Interviewer: The target is an ester cyclase from Pseudonocardiaceae: MTGTAHYKRLVLELCRAFNDGKISRIDDYLTPDFADLGVSAGPDWFKSSIQALRRSFKDARWDVLGLVAEGTTIVVRLRFSGVHVGDHLGVAPTRCSVSVEQVHIYEGRDGRLATHYCVRDDLELLDQLGVRPDTTMVGETKPMRKKKVAAAAL

The starting nanobody, numbered sequentially along its chain, is: QVQLQESGGGLVQPGSSLRLSCAASGFTFSSTDMHWVRQAPGKGPEWVSSISHTGGHTNYATSVKGRFSISRDNPSKTLYLQMNSLRPEDSAVYYCAAFVLEFSGSSLFSWYYRGQGTQVTVSS

This is the structural model for those sequences.
Amino acid sequence: MTGTAHYKRLVLELCRAFNDGKISRIDDYLTPDFADLGVSAGPDWFKSSIQALRRSFKDARWDVLGLVAEGTTIVVRLRFSGVHVGDHLGVAPTRCSVSVEQVHIYEGRDGRLATHYCVRDDLELLDQLGVRPDTTMVGETKPMRKKKVAAAAL
Amino acid sequence: QVQLQESGGGLVQPGSSLRLSCAASGFTFSSTDMHWVRQAPGKGPEWVSSISHTGGHTNYATSVKGRFSISRDNPSKTLYLQMNSLRPEDSAVYYCAAFVLEFSGSSLFSWYYRGQGTQVTVSS
Repeated sequence: MTGTAHYKRLVLELCRAFNDGKISRIDDYLTPDFADLGVSAGPDWFKSSIQALRRSFKDARWDVLGLVAEGTTIVVRLRFSGVHVGDHLGVAPTRCSVSVEQVHIYEGRDGRLATHYCVRDDLELLDQLGVRPDTTMVGETKPMRKKKVAAAAL
Repeated sequence: QVQLQESGGGLVQPGSSLRLSCAASGFTFSSTDMHWVRQAPGKGPEWVSSISHTGGHTNYATSVKGRFSISRDNPSKTLYLQMNSLRPEDSAVYYCAAFVLEFSGSSLFSWYYRGQGTQVTVSS
């Protein structure tokens, strides 16, 4: 069956794999052309992102707070928590504990998950780390003088 | 204005080495993780490698691990990819890429940028 219940199950198994650190098992859940954050670069990039978070946050956890599904679209609300022990968002380890909500959106296709998009509260995360983002980091107003390949907010 | 400009591609034989460079400007390079992504004709993009903003952590796609080495020089705002033991399946346009944190009004967003790319062709 490739209906909504199947894709809900895949998303829940994906979250279990994040928490267990069994990242290599994720390949069975994702399409070969998996797109993360609007970039179709395959499953390895997505897996690398999770591994990076697990390195930067000791005891990293993604706890399911709620899940809404319609058709092949799965929206899961997660609580990400851990202890900041590695570089993240340009911030050196602080040892602060963090707990922030995230919303993740998956689209299913052909019995696997084909796209991932998320909204993360990075301002709240940085606040919990005791830092403020450096607004000069970009140096750019967003005029129409150049074209970006936009990824949605992380 | 974020700019990423790749160079160092070329036409080489299998088994050869190439070193790609990416010049970056318009953002705080030393606070930004960097990535290499490649795209062969008629295929979707493929992630190749990533490096943390300090250079302390690197990661590689299974298809290139052990052959490619990513590095960065923060003072010169330059990202590198050393490609050894090149194979025909490595033929692609190679892009350097970053997710850059930007304010848009009072909101903080992470925007994906990549350069125009440099062509690598490996043929016998």

Designer: Every structure and binding outcome here is a prediction, untested by experiment.

Interviewer: The starting design is our template. Its CDR3 residue L108 rests against the target's L123 and P133. Would L108I hurt binding?

Designer: Yes, it's predicted to hurt, and no reliable pose emerges. Isoleucine is just as greasy but branches nearer the backbone, so shape may matter here.

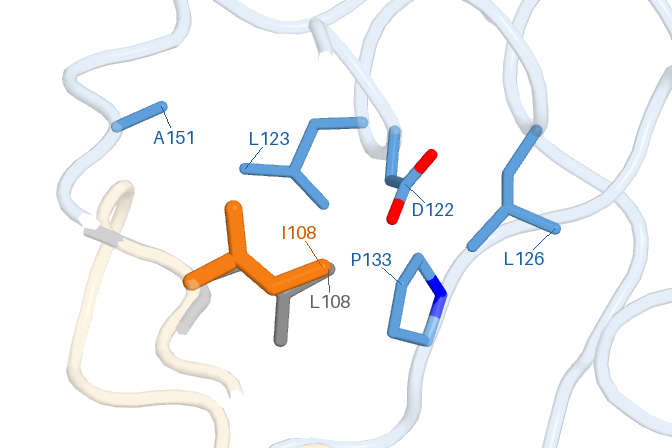
L108I near target L123 and P133, with the old side chain gray, the new one orange and target residues blue. Each close-up shows one of several predicted models, with close polar atoms joined by dashes; the text follows the consensus of the predictions, so the two can differ.

Interviewer: E102 in CDR3 only grazes target V138 and K142. Is E102I likely to gain or lose affinity?

Designer: It's predicted to lose affinity, and its placement is uncertain. Those faint contacts don't explain the loss.

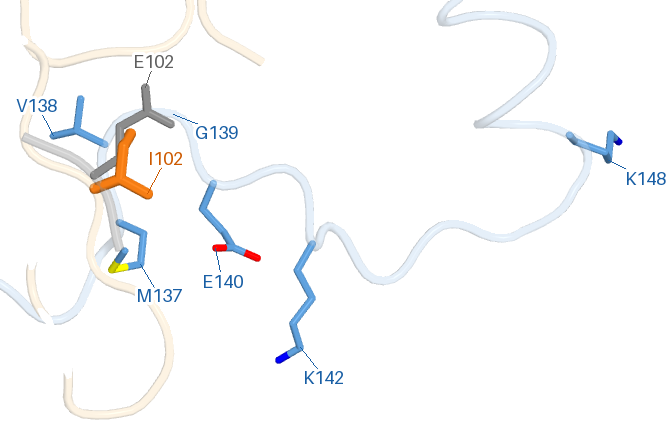
E102I beside target V138 and K142.

Interviewer: E102Y/S110H changes that glutamate along with CDR3's S110, which brushes target A151 and A152. Does binding survive intact?

Designer: No, predicted binding weakens sharply. With no dependable pose, I can't assign the loss to either new ring.

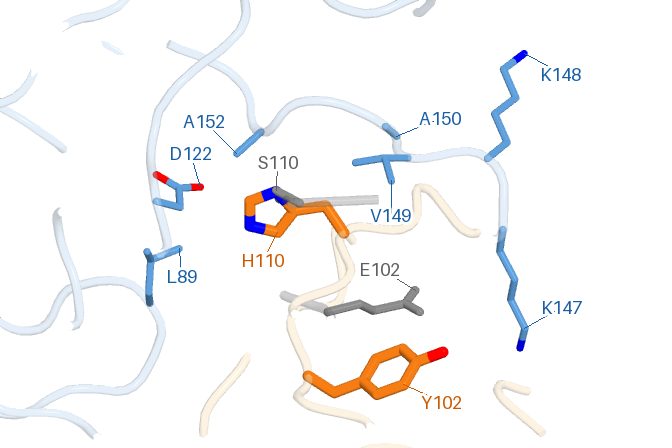
E102Y/S110H with target L89, D122 and A152.

Interviewer: T32V/L108F pairs a CDR1 position lacking steady contact with the leucine on target L123 and P133. Would that hurt?

Designer: Yes, it's predicted to hurt badly, leaving the complex unresolved. Phenylalanine might crowd the leucine's site, but T32V could also contribute.

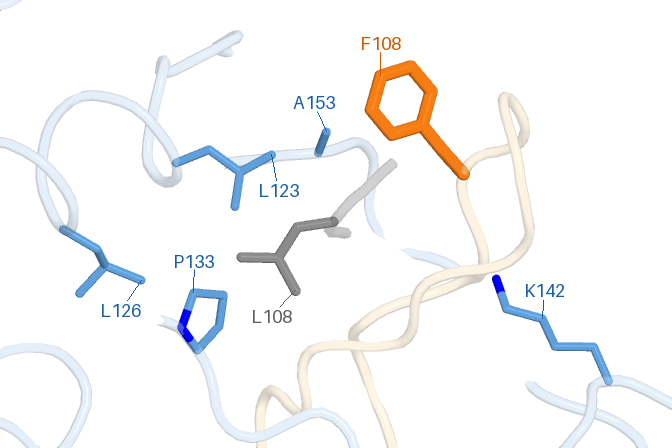
L108F, laid onto the template's pose, near target L123, L126 and P133.

Interviewer: CDR3's Y112 lies against target V39, W45 and V149. Does Y112L gain or lose affinity?

Designer: It's expected to lose a great deal. The new contacts are uncertain, but leucine probably can't cover this hydrophobic patch as a broad ring does.

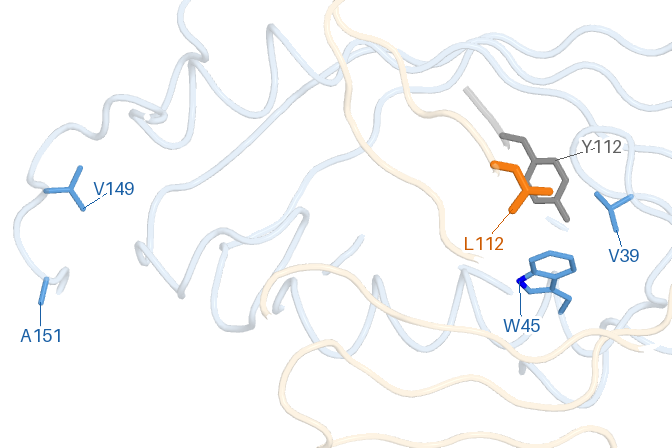
Y112L with target V39, W45 and V149.

Interviewer: S104 in CDR3 has no consistent partner on the target. Does binding survive S104E?

Designer: It weakens in the prediction, with no clear docking arrangement. The contacts offer no explanation.

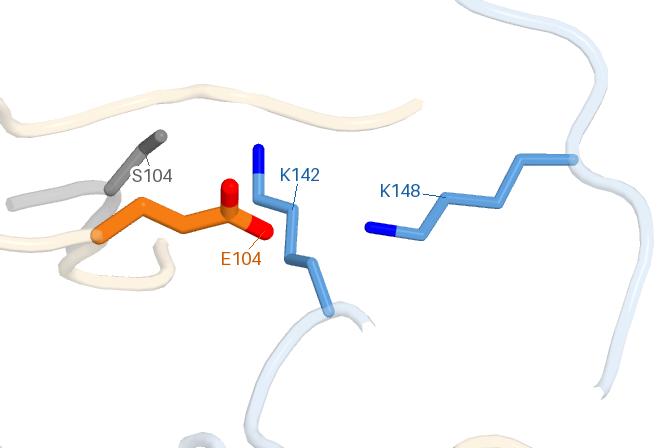
S104E, overlaid on the template's pose, near target K142 and K148.

Interviewer: CDR3's Y113 also lacks a steady contact. Would Y113R hurt?

Designer: Yes, the predicted damage is large, and the binder can't be placed reliably. The tyrosine may support the loop's own shape, though that is an inference.

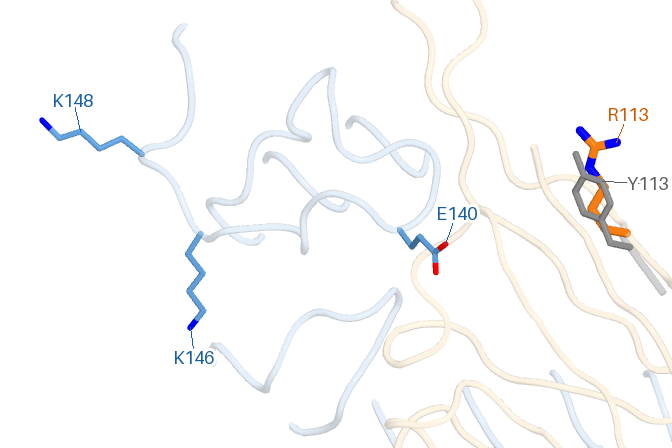
Y113R near target E140, K146 and K148.

Interviewer: F103 in CDR3 leans on target P133 and T135. Should F103G gain or lose affinity?

Designer: A steep loss is predicted, without a trustworthy pose. Glycine removes the ring and frees the backbone, so both packing and loop shape could suffer.

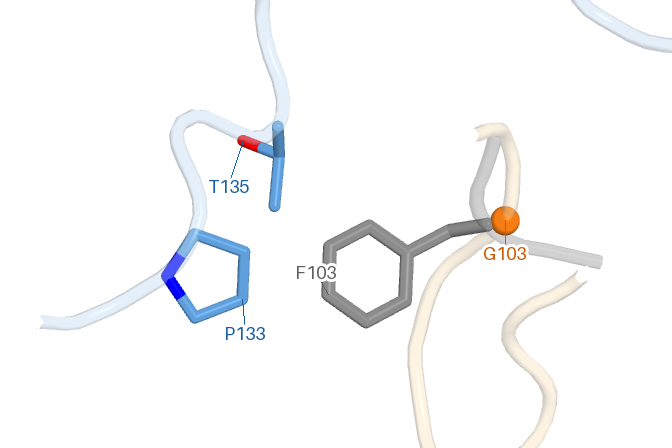
F103G, laid onto the template's pose, with target P133 and T135.

Interviewer: This round is F109R, at a CDR3 position with no lasting target contact. Does binding survive intact?

Designer: Yes, and it's predicted to improve, so F109R enters the template. Arginine finds no steady partner either, leaving the gain unexplained by contacts. Perhaps this position prefers a side chain that is comfortable in water.

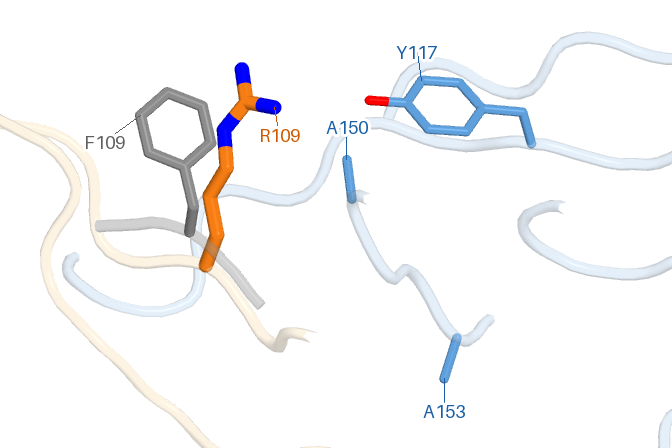
F109R near target Y117, A150 and A153.

Interviewer: In this template, L108 touches target D122, L123 and P133, while R109 has no regular partner. Would L108F/R109W hurt?

Designer: Yes, it's expected to hurt severely, and no convincing pose remains. Both variants containing L108F fare poorly, but neither isolates it, and this one also surrenders the arginine.

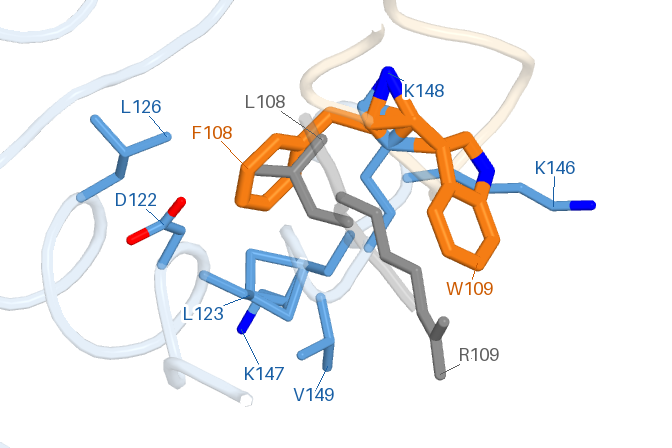
L108F/R109W with target D122, L123 and L126.

Interviewer: The binder's Y112 now sits against target V39 and W45. Is Y112M likely to gain or lose affinity?

Designer: The computed loss is large, and the new contacts can't be trusted. Neither leucine nor flexible methionine replaces tyrosine, suggesting that hydrophobicity alone is insufficient.

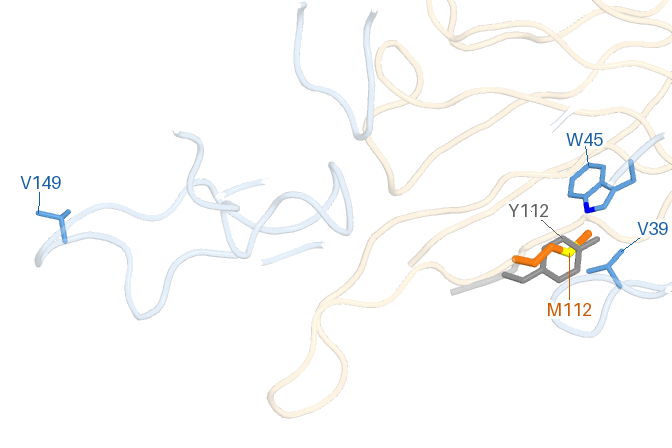
Y112M beside target V39, W45 and V149.

Interviewer: CDR3's F99 nestles against target L37 and W45. Does binding survive F99Y intact?

Designer: No, modelled binding weakens greatly, with no settled pose. Tyrosine adds only a hydroxyl, which may lack room or a hydrogen-bond partner in this greasy spot.

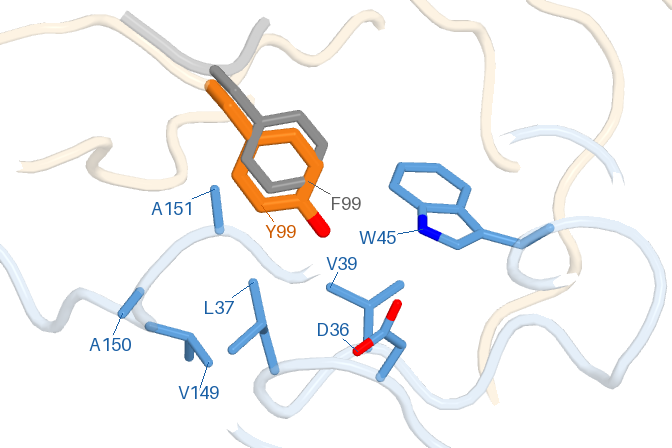
F99Y with target L37, V39 and W45.

Interviewer: H35 in CDR1 also touches target W45. Would H35Y hurt?

Designer: Yes, it's predicted to hurt a lot. The resulting geometry is uncertain, but the larger ring may not fit beside that tryptophan.

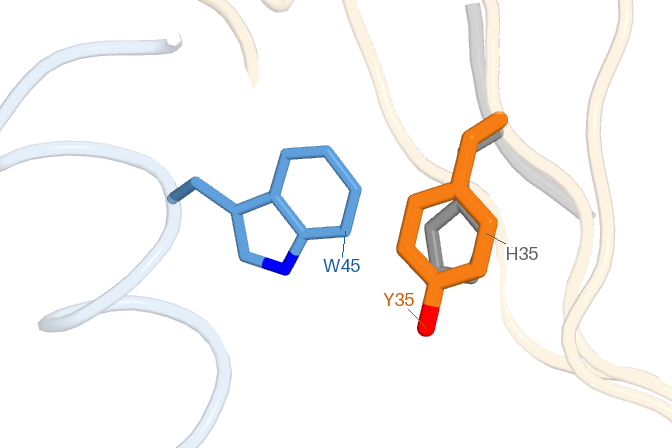
H35Y next to target W45.

Interviewer: G56 in CDR2 makes no stable target contact. Does G56R gain or lose affinity?

Designer: It's predicted to gain, and joins the template. R56 forms a salt bridge with target D87. The binder's S52 now touches and hydrogen-bonds to D87 too, while its H53 hydrogen-bonds to the backbone of target G90. The charge pair plausibly helps seat CDR2 against this target loop.

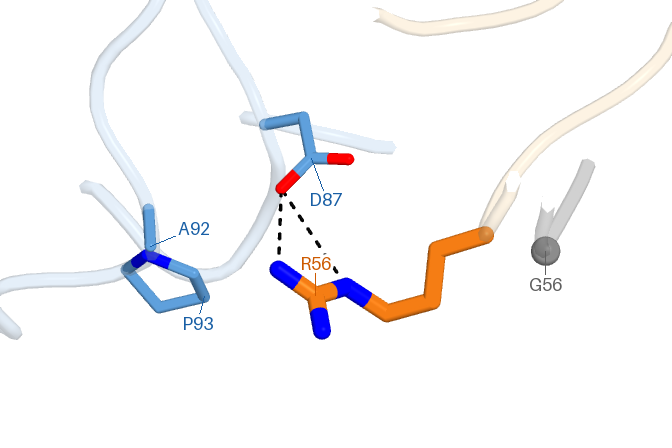
G56R with target D87, A92 and P93.

Interviewer: S52Y replaces that CDR2 serine bonded to target D87. Does binding survive intact?

Designer: No, predicted binding falls steeply, and the pose becomes doubtful. Tyrosine also has a hydroxyl, but probably holds it too far out, on a ring too bulky for the space.

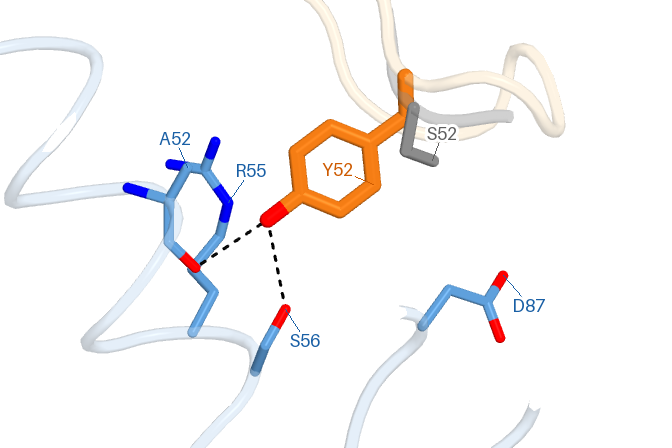
S52Y near target R55 and D87.

Interviewer: In the template's CDR3, S110 has no steady contact and W111 rests on target K147. Would S110R/W111N hurt?

Designer: No, it's actually predicted to help, and both edits are kept. R110 lies against target L89 and forms a salt bridge with D122, despite the like charge of target R120 nearby. N111 has no lasting partner, and the binder's F103 gains contact with target L123. The salt bridge is a plausible contributor, but the two edits aren't separated.

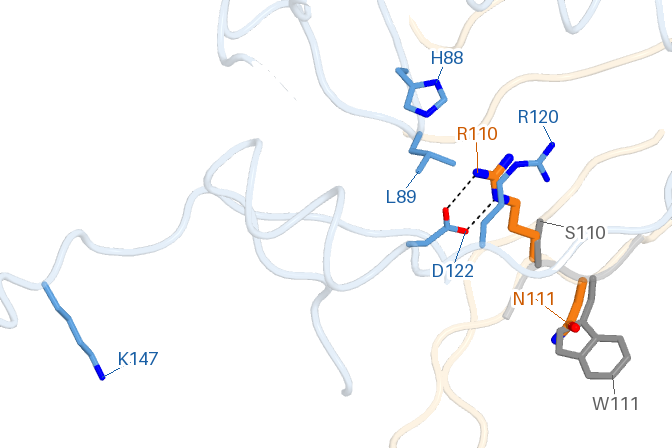
S110R/W111N with target L89, R120, D122 and K147.

Interviewer: Which design ranks highest overall?

Designer: The one carrying G56R/F109R/S110R/W111N, which has a confidently modelled interface and far better predicted binding than the start: QVQLQESGGGLVQPGSSLRLSCAASGFTFSSTDMHWVRQAPGKGPEWVSSISHTGRHTNYATSVKGRFSISRDNPSKTLYLQMNSLRPEDSAVYYCAAFVLEFSGSSLRRNYYRGQGTQVTVSS

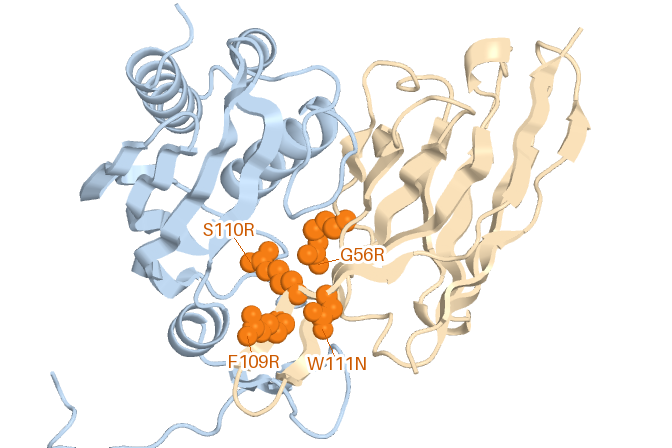
The whole final complex, with the target pale blue, the binder pale orange and side chains that differ from the start as orange spheres.

Interviewer: What does this target want from a binder?

Designer: The predictions favor closely fitted packing around target W45 and its neighbors L37 and V39. That means keeping the binder's histidine at 35, phenylalanine at 99 and tyrosine at 112. Framework residues V37 and W47 also touch that tryptophan, though no round tests them. At the patch around target L123 and P133, the predictions favor phenylalanine at binder position 103 and leucine at 108.

They also favor arginines facing the target's aspartates. R56 meets target D87 alongside the binder's small, polar S52 and T54, while R110, assessed only together with N111, meets target D122. Arginine is preferred over phenylalanine at binder position 109 too, without a clear contact to explain it.

They argue against stripping the rings from binder positions 103 and 112, adding bulk at 35 or 52, or adding a hydroxyl at 99. Even CDR3 residues with little target contact call for care, since E102I, S104E and Y113R each lower predicted binding.